# Antibody Fv variants against a Bacillota integrase DNA-binding domain-containing protein

Target, an integrase DNA-binding domain-containing protein from Bacillota: MISKRRDDKCRVLQQGEWQEPSGRYRYKYTDSLGKRKILYSWRLKEADKMPEGKRADLSLREKERKVQSLQMQGITGSNI

Starting Fv, numbered sequentially along each chain: VH: QVQLVQSGAEVKKPGASVKVSCKASGYSITDGFMSWVRQAPGQGLEWMGVIYHGNVPLYAQKLQGRVTMTTDTSTSTAYMELRSLRSDDTAVYYCARRDPSQGEVWGQGTTVTVSS VL: DIQMTQSPSSLSASVGDRVTITCRASEDIEEVLSWYQQKPGKAPKLLIYAASILQTGVPSRFSGSGSGTDFTLTISSLQPEDFATYYCQQLPSDRTFGQGTKLEIK

Folding the sequences together gives this model.
């Protein structure tokens, strides 16, 4: 049987999301130009705490939403 | 057959430090993370923190500033050091890790007694 | 910090009984909750993760349910080896445990 991929808290990871052995999360996606891109964060969700000694940053899913929003703007054909 | 073997019991005075080791066998410590949990006599479980590969820790807020967790990949050993010991730090200290395919593995526990 | 409150603190039951233990979180934790069993002198054993998913090797008489703030562990037909202390643990924040429920014979 194939089980869902989960993080160290047993939360279901979405398509393209992965947790590295360091505890860092990554998200792989293909942009509107067909190029493979990777986002990183020490936190999956906004409410997660940062590891000791790591600089504050957006959670992975906040970064995903920002990328999705920018791609939607580009997909709608904005010449601006 | 995955095992976590912890260092032996410790007796400490208030103000001292203790460093508990947790040696992994049957898999590589680089494949995940190690959690630390303690239990005072007659009390419930208390999560202390987690250490990920590459020495990336996340500590319980109550212990922030007093605890250091590390790993040594060459010996497959995790360490938990608790400083400025108080009598209420008397507890059994456990290491534990998730095995992605087999569940959770726990060490046998290390009794730390802080006598005032 | 998220507080976890278990109910009851202790419980007497007979072999064959249906037993229910509850856990309440002070904040919404979705389904990110685990249940543990601990026998005296032993390390805890994971029973259930993600509120309802049975850990491999755990007997099917154990089940978990709930999401948000209210969670339940059920043992459908109590066996002699089930007399132990049970803990819930929330994982989204400081990963705090409930205070435990001691399940005793009769």

All structures and binding outcomes here were predicted computationally, not measured.

Variant 1. The heavy P100W mutant looked like an improvement in predicted binding. In CDR-H3, the proline had made no stable contact, whereas the tryptophan lay against target D7, Q19, E20 and P21 and hydrogen-bonded to Q19. Heavy Q102 also reached target C10. The broad indole probably covered previously unused surface, and this variant became the incumbent.

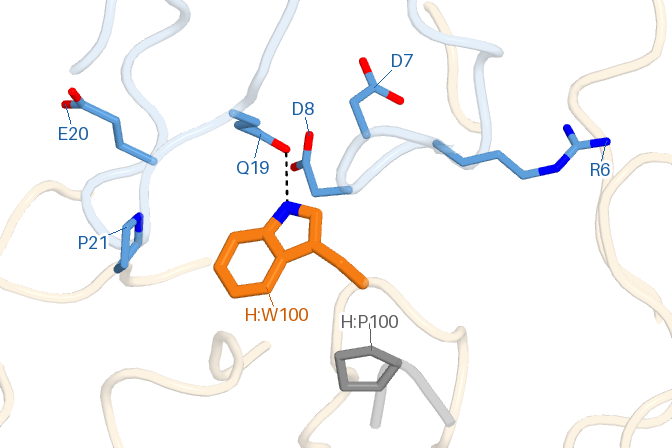
Heavy P100W near target D7, Q19, E20 and P21, with the old side chain gray, the new one orange and target residues blue. Dashes in these pictures mark polar contacts in a single prediction; a bond that most other predictions lack is treated as absent in the text.

Variant 2. With heavy W100Y, predicted association was disfavored relative to the incumbent. Tyrosine only grazed target D7, losing the Q19 hydrogen bond and the packing along Q19 to P21, and heavy Q102 left target C10. A single aromatic ring apparently could not span this patch, so W100 stayed.

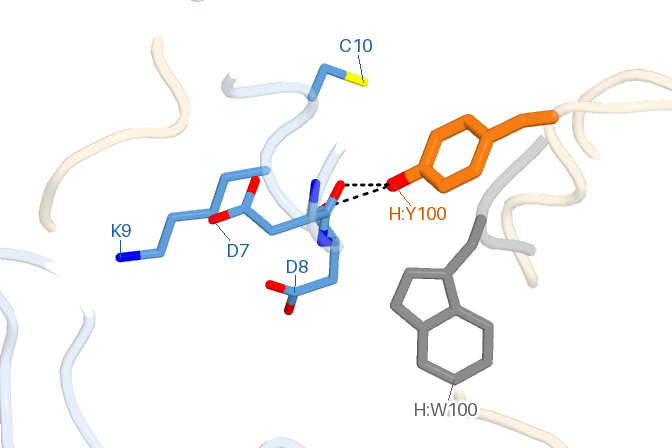
Heavy W100Y near target D7, D8, K9 and C10, with the old binder superposed on the new pose.

Variant 3. Light L91W was tried, and modelled binding dropped sharply. The CDR-L3 leucine had rested against target K9, but the variant could not be placed reliably on the target. Tryptophan may have been too bulky beside the lysine. L91 was kept.

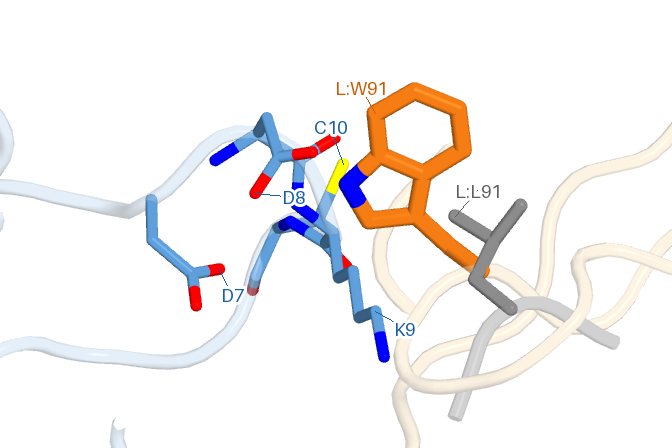
Light L91W beside target D7 to C10, superposed on the earlier pose.

Variant 4. Heavy Y52W was annotated as strongly affinity-reducing in the prediction. The CDR-H2 tyrosine had hydrogen-bonded to target D8 and nestled against D8, S22 and G23. Tryptophan gave no dependable complex, perhaps because its fused rings did not fit so close to the target backbone, and was discarded.

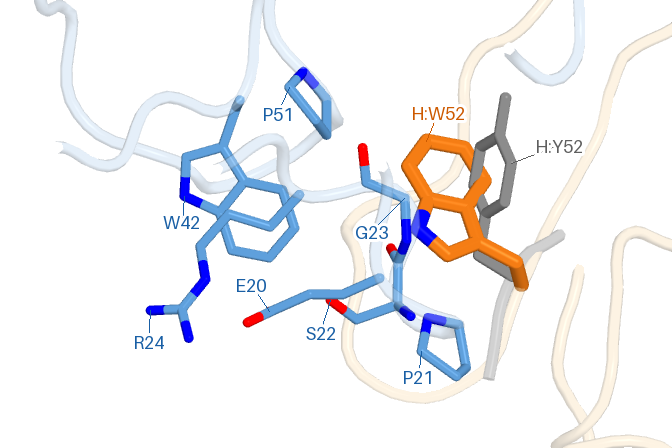
Heavy Y52W near target P21, S22, G23 and W42, superposed on the earlier pose.

Variant 5. The heavy Y52K mutant looked like a large step backward in predicted binding. Lysine could in principle have paired with target D8, but no convincing binding mode emerged. A flexible, charged chain was probably a poor replacement for a flat ring against target S22 and G23. The incumbent stood.

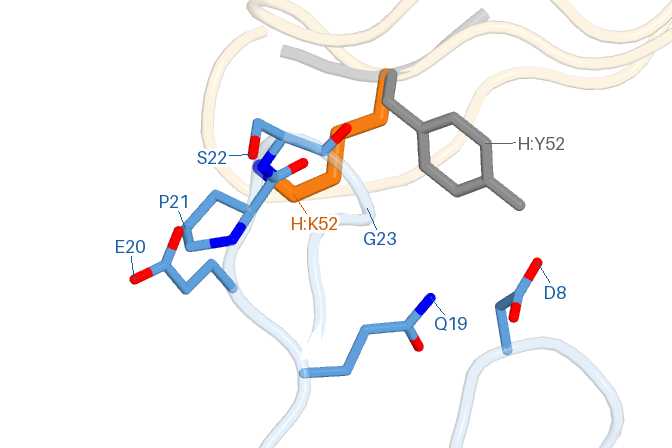
Heavy Y52K near target D8, S22 and G23, superposed on the earlier pose.

Variant 6. For the binder carrying heavy V56L, computed association was less favorable than the incumbent's. This CDR-H2 valine had sat against target W42, P51 and K54, while the leucine variant's placement was uncertain. Leucine is also hydrophobic, so its extra length or different branching may have been responsible. It was not retained.

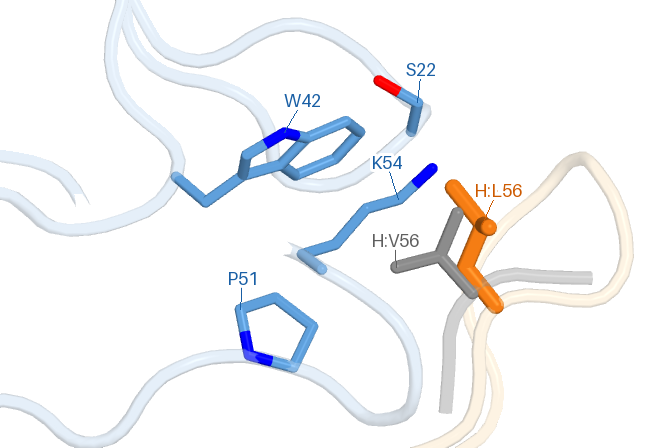
Heavy V56L beside target W42, P51 and K54.

Variant 7. Heavy V56G was tried, and binding fell steeply, per the model. No reliable pose was found. Glycine removed the side chain that had met target W42, P51 and K54, and may have loosened the loop. Together with variant 6, this suggested a site sized for valine, which stayed.

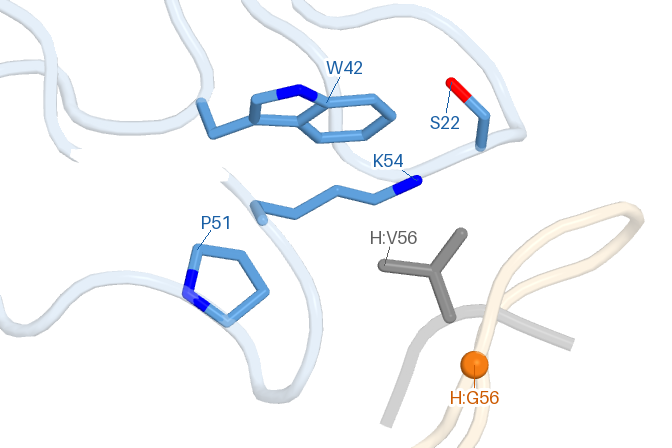
Heavy V56G beside target W42, P51 and K54.

Variant 8. The predicted annotation for light V32W was strongly affinity-reducing. The CDR-L1 valine had tucked against target K9 and R11, whose long side chains offer nonpolar surface. Tryptophan can stack with such cations, but here it probably lacked room, and the complex could not be modelled with confidence. V32 remained.

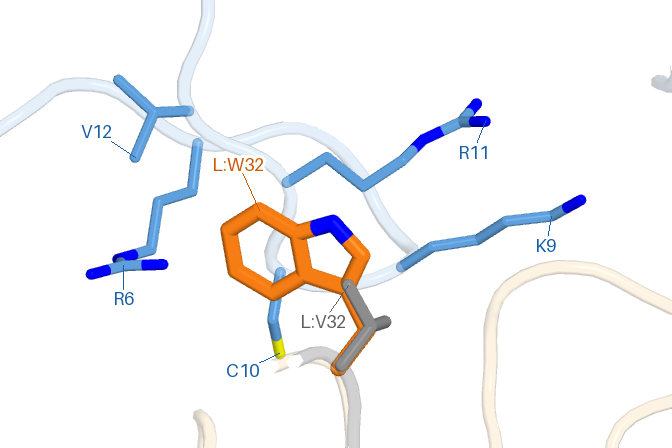
Light V32W near target K9, C10 and R11, superposed on the earlier pose.

Variant 9. The light E31L mutant looked like a step backward in the model. The CDR-L1 glutamate had only brushed target R6, yet leucine left the docking uncertain. So faint a contact did not explain the result, although losing a negative charge near a basic stretch may have mattered. E31 was kept.

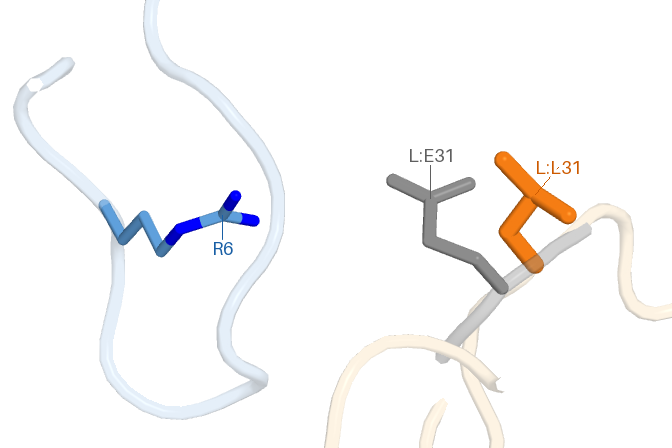
Light E31L near target R6.

Variant 10. With heavy P57T, predicted association was favored over the incumbent's. Threonine kept this CDR-H2 position's backbone-to-backbone hydrogen bond with target E52 but lost the proline's packing there. Heavy V56 also lost target K54, and heavy W100 lost both its bond and its packing with target Q19. The contacts did not explain the gain, though removing proline may have relaxed the loop. This became the incumbent.

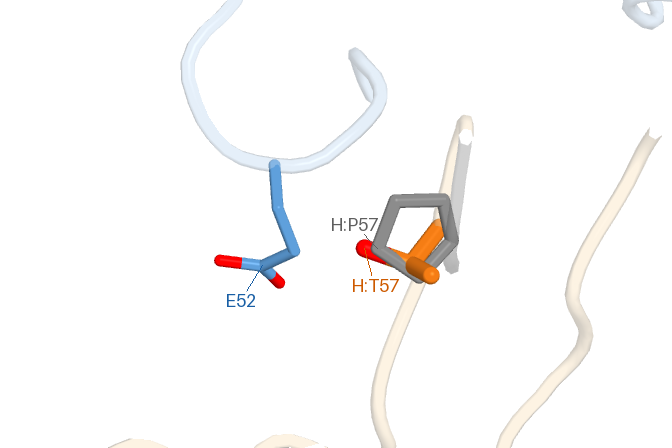
Heavy P57T beside target E52.

Variant 11. Heavy F33Y was tried, and modelled binding held about steady. Both rings at this CDR-H1 position leaned on target D8, and tyrosine added a hydrogen bond to the D8 backbone. That bond may only have repaid the cost of taking the hydroxyl out of water. The incumbent was unchanged.

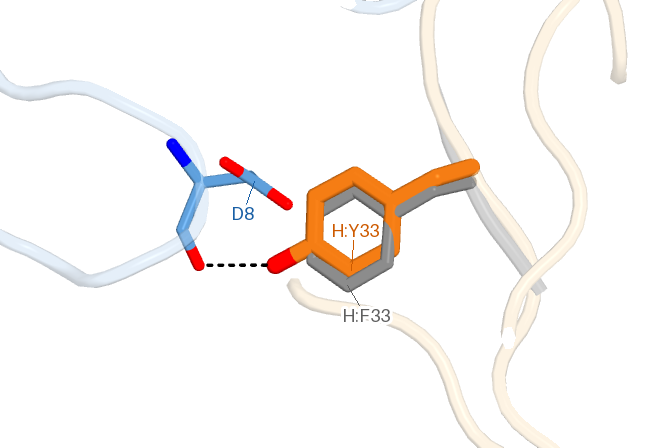
Heavy F33Y beside target D8.

Variant 12. Heavy Y52F was annotated as strongly affinity-enhancing in the prediction. Phenylalanine gave up the hydrogen bond to target D8 but still fitted against D8, S22 and G23. Heavy V56 regained target K54, and heavy W100 recovered its bond and packing with target Q19. The ring seemed to be what mattered, and shedding the hydroxyl may have let neighboring residues seat better. This became the incumbent.

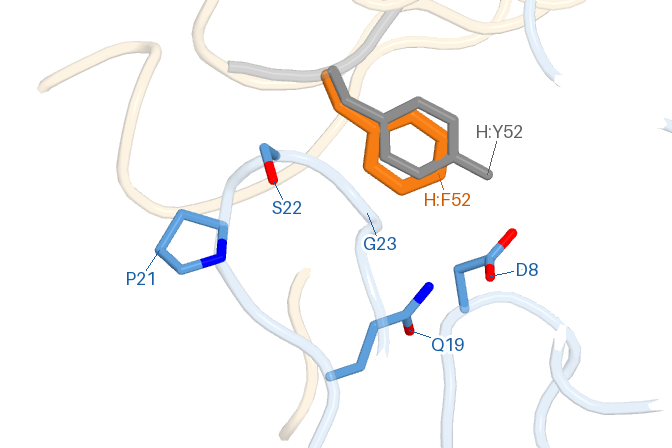
Heavy Y52F near target D8, S22 and G23.

Variant 13. The mutant combining heavy F52Y, T57P, W100P and E104Q looked like a major step backward in predicted binding, and had no trustworthy pose. It reversed all three accepted substitutions and neutralized a CDR-H3 glutamate that had no stable target contact. The reversals plausibly cost much, including the W100 patch around target Q19, but the individual effects could not be separated. The set was dropped.

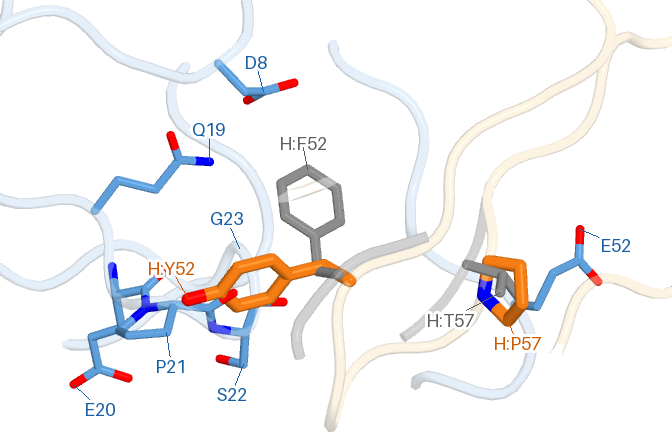
Heavy F52Y and T57P near target D8, S22, G23 and E52, superposed on the earlier pose.

Variant 14. For the binder carrying heavy T57P, Y59F and R98P with light L91I, computed association was heavily disfavored, and its placement was unresolved. In the incumbent, heavy T57 and Y59 had met target E52, Y59 had a backbone hydrogen bond with target K49, heavy R98 skimmed target D8 and C10, and light L91 touched target K9. Two prolines may have distorted the heavy loops, but no substitution could be singled out. None was kept.

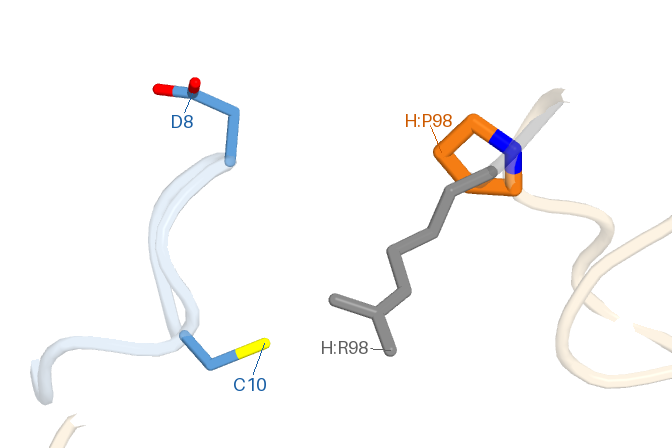
Heavy R98P near target D8 and C10, superposed on the earlier pose.

Variant 15. Heavy F33W and G103S were tried with light P92E and S93G, and binding rose, per the model. In CDR-L3, light E92 kept the backbone hydrogen bond to target K9 and added a salt bridge to K45, despite lying near the like-charged target D48. Light D94 gained a salt bridge to target K49, and heavy W100 regained target E20. Heavy W33 lay on target D8 as phenylalanine had. Heavy S103 and light G93 made no lasting contact, the latter losing a faint one with target K9. Better charge pairing was a plausible cause, but no substitution was isolated. All four entered the incumbent.

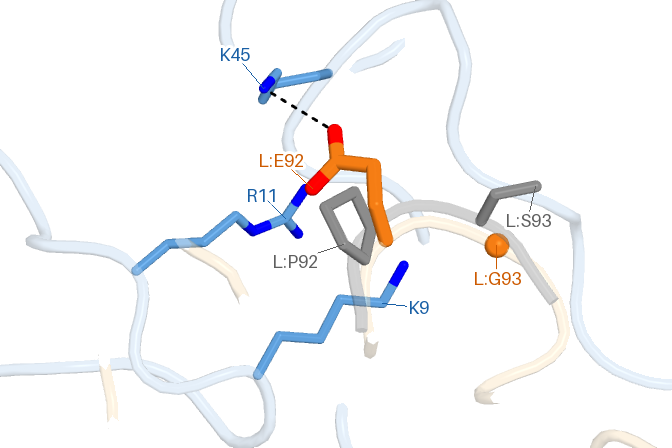
Light P92E and S93G near target K9, R11 and K45.

Variant 16. The predicted annotation for heavy T30L was affinity-neutral. Threonine and leucine alike made only glancing contact with target P21 from CDR-H1, so the extra hydrophobic surface probably went unused. T30 stayed.

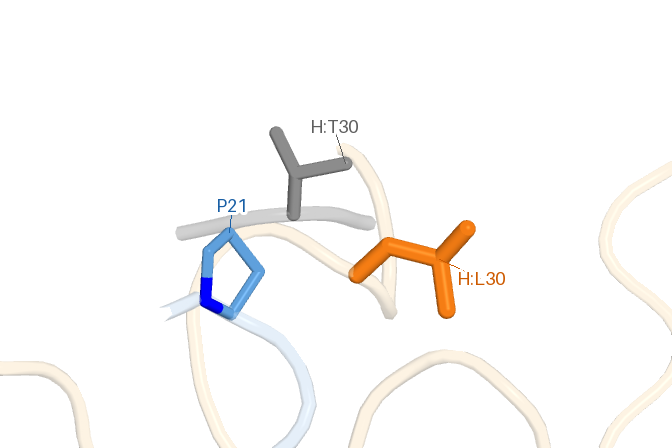
Heavy T30L near target P21.

Variant 17. The heavy F52N mutant looked like a large step backward in modelled binding. Asparagine touched target S22 and hydrogen-bonded to its backbone, but abandoned D8 and G23. Heavy W100 lost its bond to target Q19 and its packing with E20 and P21, although heavy Q102 picked up target C10. A small polar group apparently could not replace the ring or support the neighboring contacts. F52 was kept.

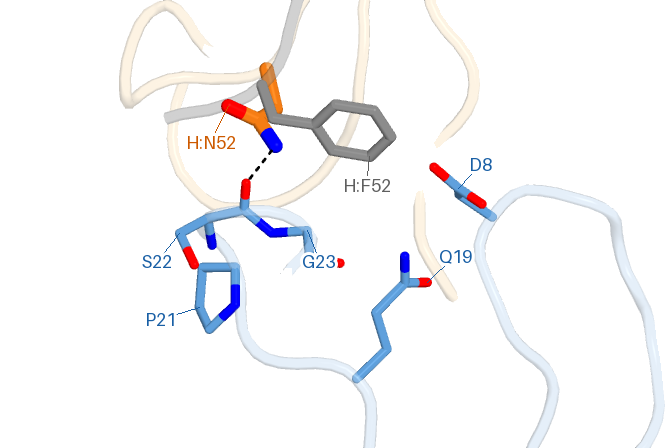
Heavy F52N near target D8, Q19, P21, S22 and G23.

The best design overall was variant 15, with a confidently modelled interface and far better predicted binding than the start. It carried heavy F33W, Y52F, P57T, P100W and G103S, plus light P92E and S93G.

Final sequence: VH: QVQLVQSGAEVKKPGASVKVSCKASGYSITDGWMSWVRQAPGQGLEWMGVIFHGNVTLYAQKLQGRVTMTTDTSTSTAYMELRSLRSDDTAVYYCARRDWSQSEVWGQGTTVTVSS VL: DIQMTQSPSSLSASVGDRVTITCRASEDIEEVLSWYQQKPGKAPKLLIYAASILQTGVPSRFSGSGSGTDFTLTISSLQPEDFATYYCQQLEGDRTFGQGTKLEIK

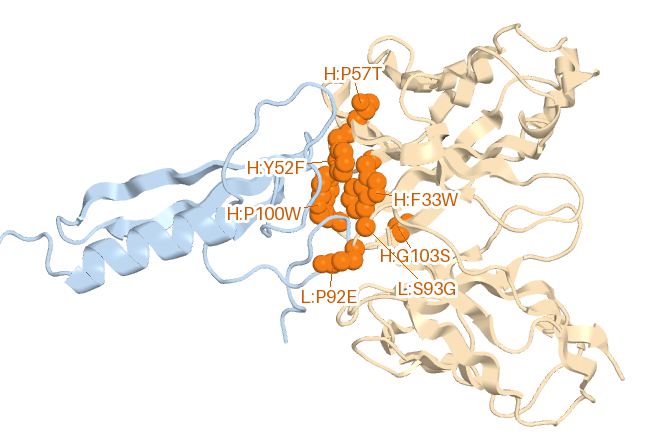
The final complex, with the target pale blue, the binder pale orange and side chains that differ from the start as orange spheres.

For this target, the predictions favored well-fitted aromatic rings around D7, D8 and Q19 to G23. Phenylalanine was best at heavy 52, ahead of tyrosine and far ahead of tryptophan, lysine or asparagine. Tryptophan was preferred at heavy 100, while heavy 33 accommodated all three rings tried. Modest aliphatic side chains suited heavy 56 (valine, against target W42 and P51), light 32 (valine, against target K9 and R11) and light 91 (leucine, against target K9).

The favored design also held backbone hydrogen bonds from heavy H53, T57 and Y59 to target P21, E52 and K49, respectively. Its light chain supplied complementary charges: E30 and E92 for target K45, D94 for target K49, and R95 for target D8, though these pairs were not tested singly. The predictions argued against tryptophan at light 32 or 91, lengthening or removing the heavy 56 side chain, replacing light E31 with leucine, restoring proline at heavy 57 or 100, and trading ring packing at heavy 52 for a hydrogen bond.